A tryptophan in a loop stands out among the leucines and arginines of this site on an ASCH domain-containing protein from unclassified Roseateles. The binder is a nanobody. All structures and outcomes here come from computer modelling, and none has been tested in the laboratory.

Target, possibly a single domain: MDPNSEFALDQSFTALAVLSPAGKLIAQGRHRLELRSWCPPQLPLRDLLIIESRRQVASEDQLDPEAAGVALVDVLSVEPWPSAPGMYGWRLGNVRPITPKLSPLPARGGLYTICLSSLAETAVT

Starting nanobody: QVQLVESGGGLVQVGGSLRLSCVVSGSVPSNPDMGWYRQAPGKRREMVADIFSDGDKDYAGSVKGRFTISRDNAKKTSYLQMNNVKPEDTGVYYCRLYEIISYWGQGTQVTVSS

A model of the two together, with the target as the first chain:
Amino acid sequence: MDPNSEFALDQSFTALAVLSPAGKLIAQGRHRLELRSWCPPQLPLRDLLIIESRRQVASEDQLDPEAAGVALVDVLSVEPWPSAPGMYGWRLGNVRPITPKLSPLPARGGLYTICLSSLAETAVT
Amino acid sequence: QVQLVESGGGLVQVGGSLRLSCVVSGSVPSNPDMGWYRQAPGKRREMVADIFSDGDKDYAGSVKGRFTISRDNAKKTSYLQMNNVKPEDTGVYYCRLYEIISYWGQGTQVTVSS
């Protein structure tokens, strides 16, 4: 195995949980904006793993252990959203769908880290 | 401005059926993505069913085969047909319209009794 392979075990991704059906729509390229009341710590944010949850995970205390990784995206820019004060639109690009989706994966509030070595052990379908 | 109003909730016996309606008012696309979510007391709001602009549908595993989402775009209305209801289907059911941002209704209570 090439030690520089992108398939190395322990590879980590920054992840963002979205509520269904936003992940499906992002993966299909139908939605290129994600609204949050907070901004990413830096831009551009590359290789952001989109985790789709069927249950709301709005705070850092909430967890959905049975969500799914559906796409990698880049966050290219963030702008205040005119029709929703206090909200910011995250402009998404470079959409790379994950097919078949990676399940199960945990969904958490905010930006968090997922390690691919755990995915390799549980990604059976 | 966009408003969603759910109706059709109420008391239903285990194994029974109930049909929920959601009327959309305001300036919206002619064929929007829509869905139904539910929340039981002390639990998080969860997806029940989605219907997309291309006609595709998706269901939570716990309701697949029992619930059917549909819509009438001329009436700006989404429907959730709930068949063979179970006690775990009890909760407040919310209609959702998914655009650039999500619009939600105020909810309608469904209570399943034995």
């Amino acid at each position: 195995m090439d030690p520089n392979s992108e398939f190395a075990l322990d590879q980590s991704f920054t992840a963002l949980a979205v509520l269904s059906p936003a992940g499906k729509l992002i993966a299909q390229g139908r939605h290129r904006l994600e609204l949050r009341s907070w901004c990413p710590p830096q831009l551009p944010l590359r290789d952001l793993l989109i985790i789709e949850s069927r249950r709301q995970v709005a705070s850092e205390d909430q967890l959905d252990p049975e969500a799914a990784g559906v796409a990698l995206v880049d966050v290219l820019s963030v702008e205040p959203w005119p029709s929703a004060p206090g909200m910011y639109g995250w402009r998404l690009g470079n959409v790379r769908p994950i097919t078949p989706k990676l399940s199960p994966l945990p969904a958490r509030g905010g930006l968090y880290t997922i390690c691919l070595s755990s995915l390799a052990e549980t990604a059976v379908t | 401005q966009v408003q969603l109003v759910e109706s059709g909730g109420g008391l239903v016996q285990v194994g029974g059926s109930l049909r929920l309606s959601c009327v959309v008012s305001g300036s919206v696309p002619s064929n929007p993505d829509m869905g139904w979510y539910r929340q039981a007391p002390g639990k998080r709001r969860e997806m029940v069913a989605d219907i997309f602009s291309d006609g595709d549908k998706d269901y939570a595993g716990s309701v697949k085969g029992r619930f059917t989402i549909s819509r009438d775009n001329a009436k700006k209305t989404s429907y959730l047909q709930m068949n063979n209801v179970k006690p775990e289907d009890t909760g407040v059911y919310y209609c959702r319209l998914y655009e650039i941002i999500s619009y939600w209704g105020q909810g309608t209570q469904v209570t399943v009794s034995s």

Numbering runs sequentially along each chain, not by an antibody scheme. Initially, binder Asp33, Asp56 and Asp58 form salt bridges with target Arg30, Lys24 and Arg54, respectively. The binder's framework pairs backbone to backbone with target Arg54 and Gln56. Mutations are always in the binder, and each variant is compared with the baseline, the best design so far.

## Variant 1

What do Tyr98Phe and Ile101Val do in the CDR3 loop?

Prediction: Essentially no change, so the baseline stands. Tyr98 packs against target Ala22, Leu25 and His31 and hydrogen-bonds to His31, whereas Phe, lacking the hydroxyl, rests on target Pro21. Val101 keeps isoleucine's contact with target Leu35.

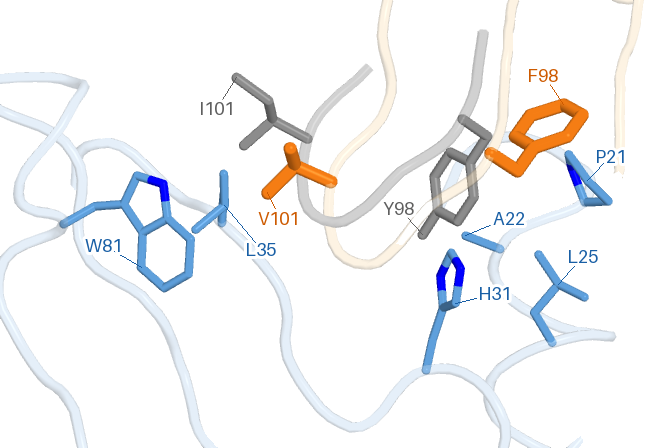
Tyr98Phe and Ile101Val near target Pro21, His31 and Leu35, with old side chains gray, new ones orange and target residues blue. Each close-up shows one of several predicted models, with close polar atoms joined by dashes; the text goes by what most predictions agree on, which may be fewer bonds.

## Variant 2

How does Pro29Ser (CDR1) fare with Phe52Tyr (CDR2), Ile101Pro and Ser102Glu (CDR3)?

Prediction: A large predicted gain, and all four carry forward. Position 101 moves from target Leu35 to Trp81, while binder Ile100 and Tyr98 gain packing and a backbone hydrogen bond, respectively, with target His31. Tyr52 keeps target Pro21 and Lys24 but loses Leu25. Positions 29 and 102 make no lasting contact. Proline may usefully stiffen CDR3, but no mutation is isolated.

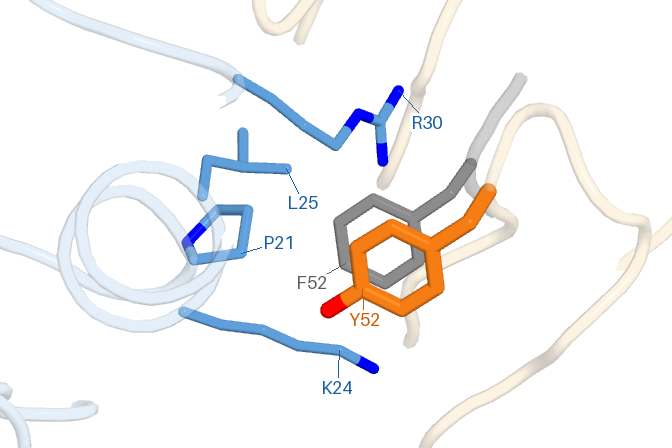
Phe52Tyr beside target Pro21, Lys24 and Leu25.

## Variant 3

What follows from Asp33Trp in CDR1 and Pro101Trp?

Prediction: The modelled interface deteriorates sharply, and no reliable binding pose emerges. Tryptophan cannot replace Asp33's salt bridge to target Arg30, and may be too bulky where Pro101 meets target Trp81.

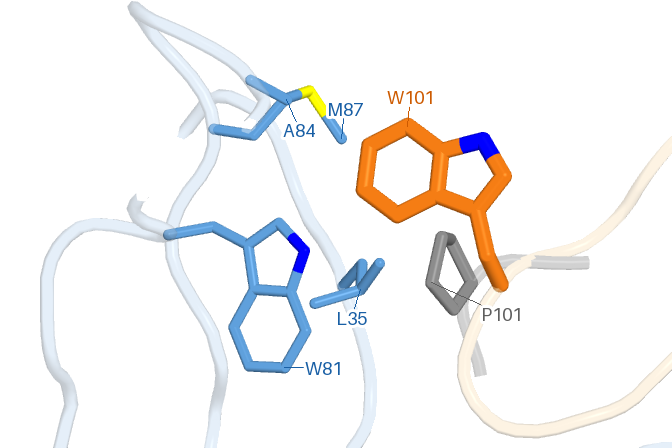
Pro101Trp near target Leu35 and Trp81.

## Variant 4

What about Asp58Gly and Tyr59Phe (CDR2) with Arg96Tyr and Pro101Lys (CDR3)?

Prediction: A large predicted loss, with the binder's placement uncertain. In the baseline, Asp58 and Tyr59's backbone hold target Arg54, Arg96 hydrogen-bonds to target Ser20's backbone, and Pro101 touches target Trp81. Losing the Asp58 salt bridge is one of several plausible causes.

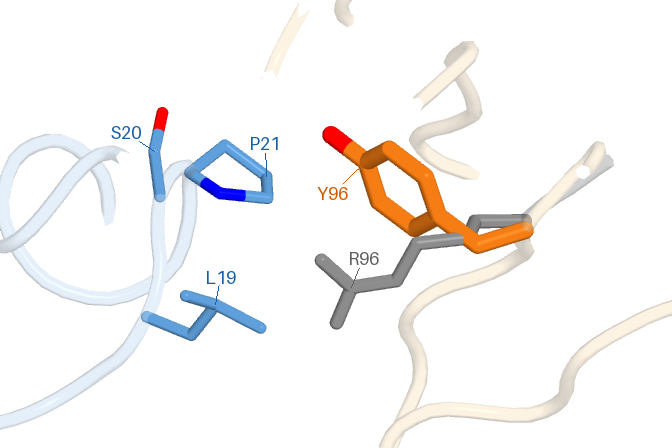
Arg96Tyr near target Leu19, Ser20 and Pro21.

## Variant 5

How do Tyr59Val and Pro101Met compare?

Prediction: The modelled interface deteriorates greatly. Val59 only grazes target Arg54, losing the backbone hydrogen bond, and Met101 trades target Trp81 for Leu35 and Ala84. The contacts with target His31 gained in variant 2 disappear, suggesting that CDR3 shifts.

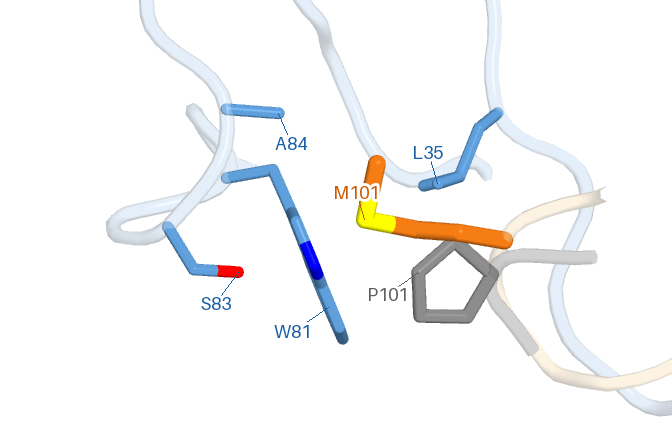
Pro101Met among target Leu35, Trp81 and Ala84.

## Variant 6

What happens with Asp54Lys in CDR2 and Ile100Leu in CDR3?

Prediction: The predicted loss is large. Ile100 nestles among target His31, Leu33, Leu35 and Trp81, but Leu holds none of them, perhaps because it branches farther from the backbone. Position 54 makes no lasting contact either way, though its charge reversal may matter near this basic surface.

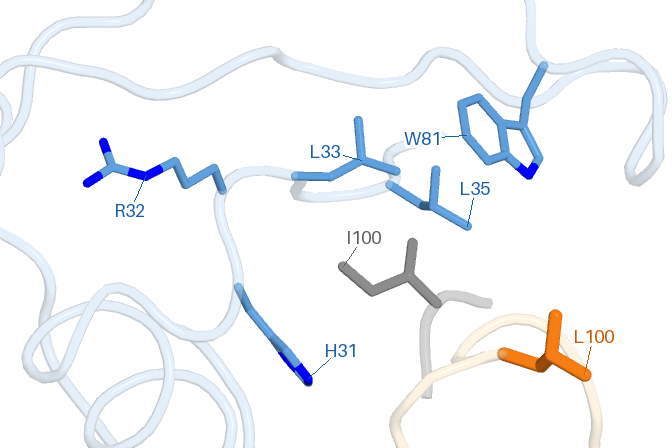
Ile100Leu near target His31, Leu33, Leu35 and Trp81.

## Variant 7

What do Tyr52Phe and Ile100Val bring?

Prediction: The modelled interface improves, and both enter the baseline. Phe52 recovers target Leu25, a plausible partner for a ring without a hydroxyl. Val100 retains target His31 and Leu33 while giving up Leu35 and Trp81. Like isoleucine, it is beta-branched, forking right beside the backbone.

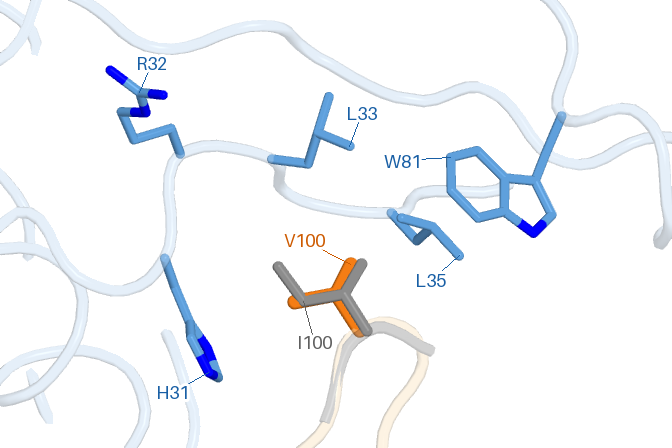
Ile100Val near target His31, Leu33, Leu35 and Trp81.

## Variant 8

How does the binder respond to Asp58Met and Val100Thr?

Prediction: With a large predicted loss and no dependable pose. Methionine removes the charge paired with target Arg54. Threonine keeps valine's shape but puts a hydroxyl where valine meets target His31 and the hydrophobic Leu33. Either could be costly.

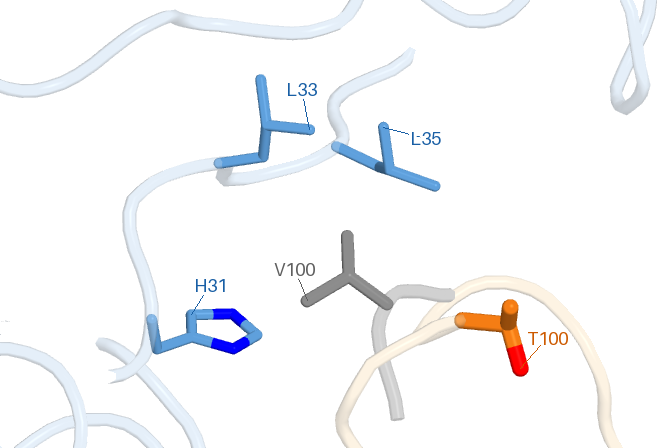
Val100Thr near target His31, Leu33 and Leu35.

## Variant 9

What results from Asp33Ile and Glu102Ser?

Prediction: The modelled interface deteriorates severely, leaving the pose unresolved. Glu102 has no steady partner, and the starting design docks with serine there, so losing Asp33's salt bridge to target Arg30 is the likelier cause.

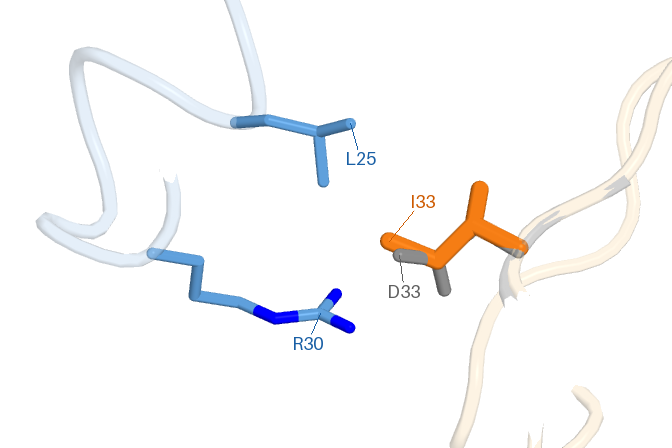
Asp33Ile, overlaid on the baseline pose, near target Leu25 and Arg30.

## Variant 10

What about Ser29Phe, Ser53Gly (CDR2), Val100Leu and Pro101Phe?

Prediction: A large predicted loss, without a trustworthy pose. Glycine lacks the hydroxyl that links Ser53 to target Arg30, and leucine replaces the valine against target His31 and Leu33. Phenylalanines add bulk where Ser29 has no steady partner and Pro101 merely brushes target Leu35 and Trp81. The effects cannot be separated.

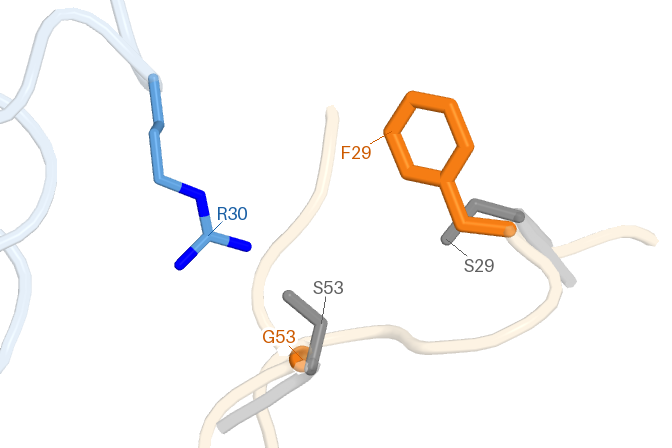
Ser29Phe and Ser53Gly, overlaid on the baseline pose, near target Arg30.

## Variant 11

How do Phe52Met and Val100Leu fare?

Prediction: The modelled interface deteriorates substantially. Met52 keeps target Leu25 but loses Pro21 and Lys24, which a flat ring may cover better. Leu100 again finds no steady contact. Target Lys24 also switches its salt bridge from binder Asp56 to Asp50.

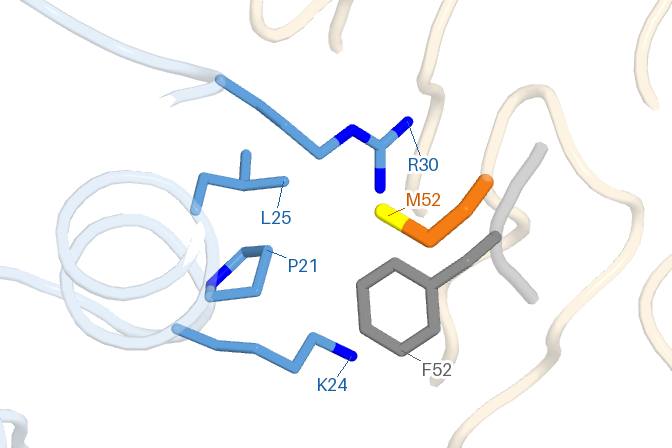
Phe52Met beside target Pro21, Lys24 and Leu25.

## Variant 12

What comes of Asp33Ile, Lys57Thr (CDR2), Tyr98Met and Val100Ile?

Prediction: A large predicted loss. Ile33 packs on target Leu25 instead of pairing with Arg30. Met98 keeps target Pro21 and adds Ala22 but loses the backbone hydrogen bond to His31, while Ile100 trades target His31 for Trp81. Position 57 makes no lasting contact. New packing apparently cannot replace the polar links.

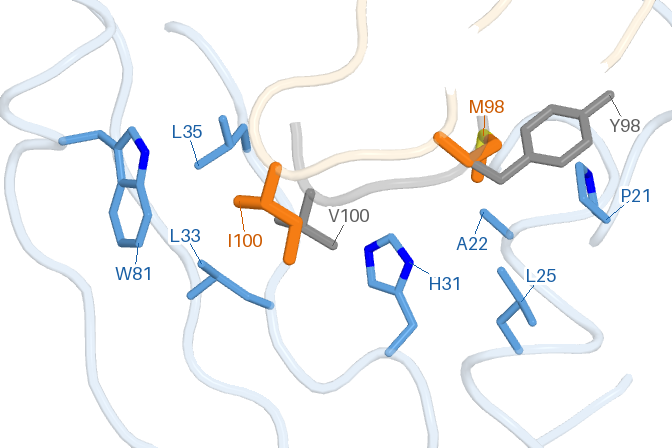
Tyr98Met and Val100Ile near target Pro21, His31, Leu33 and Trp81.

## Variant 13

What do Asp50Phe in CDR2 and Glu102Ser do?

Prediction: A predicted gain, so both join the baseline. Position 50 packs on target Pro21 before and after, but an aromatic ring probably suits that nonpolar surface better than a carboxylate. Binder Glu46 and Met47 gain packing on target Arg55 and Ser20, respectively. Position 102 still lacks a steady partner, although an indirect effect remains possible.

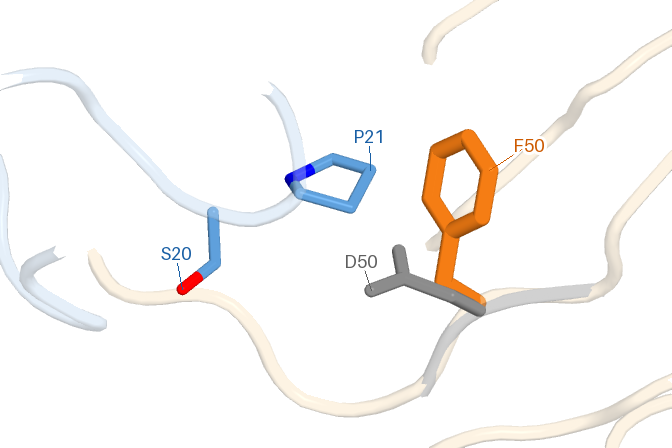
Asp50Phe beside target Ser20 and Pro21.

## Variant 14

How does Asp33Ile fare with Phe50Asp, Glu99Arg (CDR3) and Val100Ile?

Prediction: The modelled interface deteriorates drastically, and no credible pose remains. The salt bridge to target Arg30 and the ring against target Pro21 both go. Isoleucine enlarges the side chain facing target Leu33 and Leu35, and Arg99 reverses a charge with no steady partner. No single cause is established.

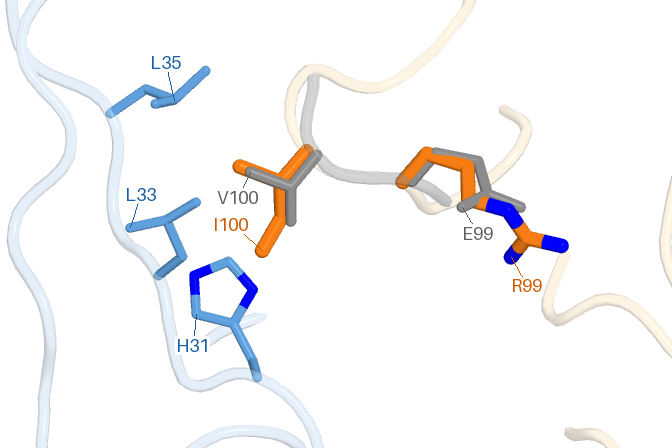
Val100Ile and Glu99Arg, overlaid on the baseline pose, near target His31, Leu33 and Leu35.

## Variant 15

What follows from Ser53Pro, Asp56Trp (CDR2), Tyr98Arg and Pro101Asp?

Prediction: A large predicted loss, with no convincing placement. Ser53 now only skims target Arg30, but Asp56 supplies the salt bridge to target Lys24. Charges also replace Tyr98, which covers target Pro21, Ala22, Leu25 and His31, and Pro101, which meets target Leu35 and Trp81. These largely nonpolar surfaces probably accommodate charges poorly.

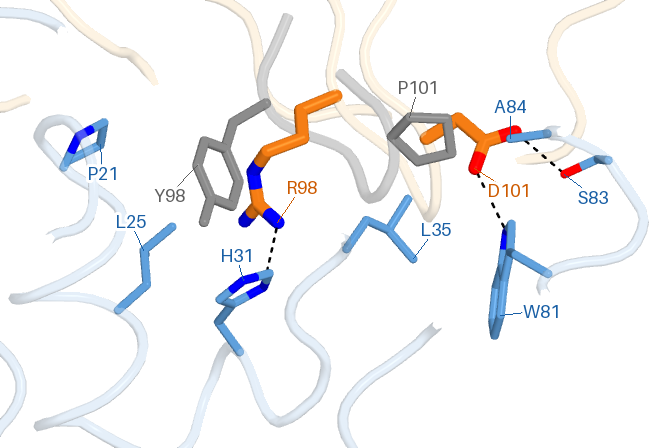
Tyr98Arg and Pro101Asp near target Pro21, His31, Leu35 and Trp81.

## Variant 16

What happens with Ser53Ala and Val100Trp?

Prediction: The modelled interface deteriorates. Ala53, like serine, scarcely reaches target Arg30. Trp100 extends beyond valine's partners, target Leu33 and Leu35, to His31, Glu34 and Trp81, but binder Pro101 loses its contact with target Trp81. The larger ring may crowd its neighbour.

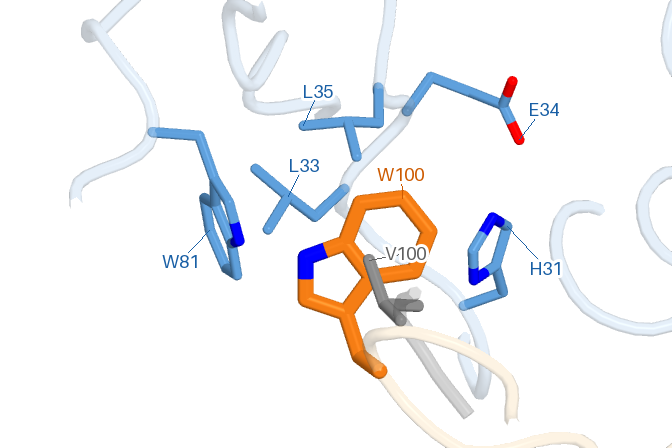
Val100Trp among target His31, Leu33, Glu34, Leu35 and Trp81.

## Variant 17

How do Tyr59Asp and Arg96Tyr compare?

Prediction: A predicted loss. Asp59 makes a backbone hydrogen bond to target Arg54, which Tyr59 now hardly touches. Tyr96, like arginine, only brushes target Ser20 and Pro21. Binder Pro101 loses target Trp81, but framework packing increases elsewhere, so the contacts do not clearly explain the result.

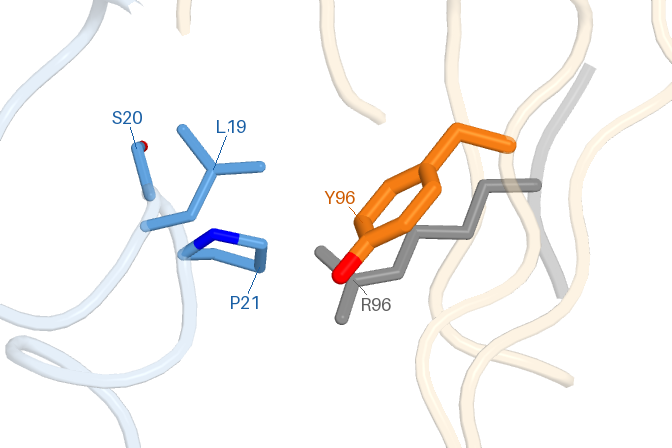
Arg96Tyr near target Leu19, Ser20 and Pro21.

## What this target wants

The best design is variant 13, a large predicted gain over the start with a confidently modelled interface. It retains Pro29Ser, Asp50Phe, Ile100Val and Ile101Pro.

Final nanobody: QVQLVESGGGLVQVGGSLRLSCVVSGSVSSNPDMGWYRQAPGKRREMVAFIFSDGDKDYAGSVKGRFTISRDNAKKTSYLQMNNVKPEDTGVYYCRLYEVPSYWGQGTQVTVSS

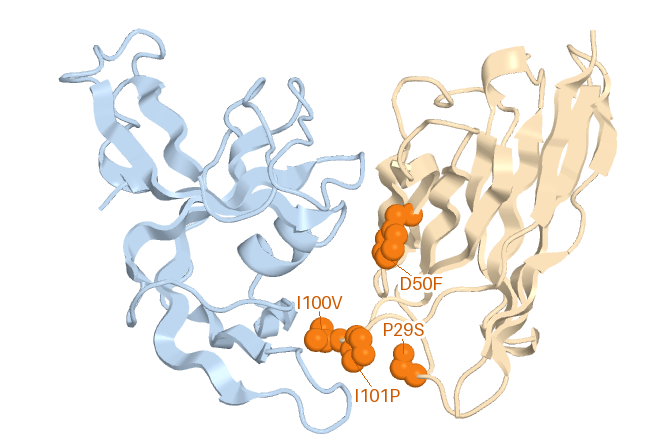
The final complex, with the target pale blue, the binder pale orange and side chains that differ from the start as orange spheres.

The predictions favor keeping binder Asp33, Asp56 and Asp58 opposite target Arg30, Lys24 and Arg54. Every variant replacing one fares much worse, although always alongside other mutations. They also favor aromatic rings at binder positions 50, 52 and 98, covering target Pro21 and Leu25. The framework's hold on target Leu19, Ser20, Arg54 and Gln56 persists in the best design but is not probed by mutation.

Against target Leu33, Leu35 and Trp81, the models prefer a compact, nonpolar CDR3, with a beta-branched residue such as valine at 100 and proline at 101. They argue against leucine, threonine or tryptophan at 100, bulk or charge at 101, and trading salt bridges for extra packing.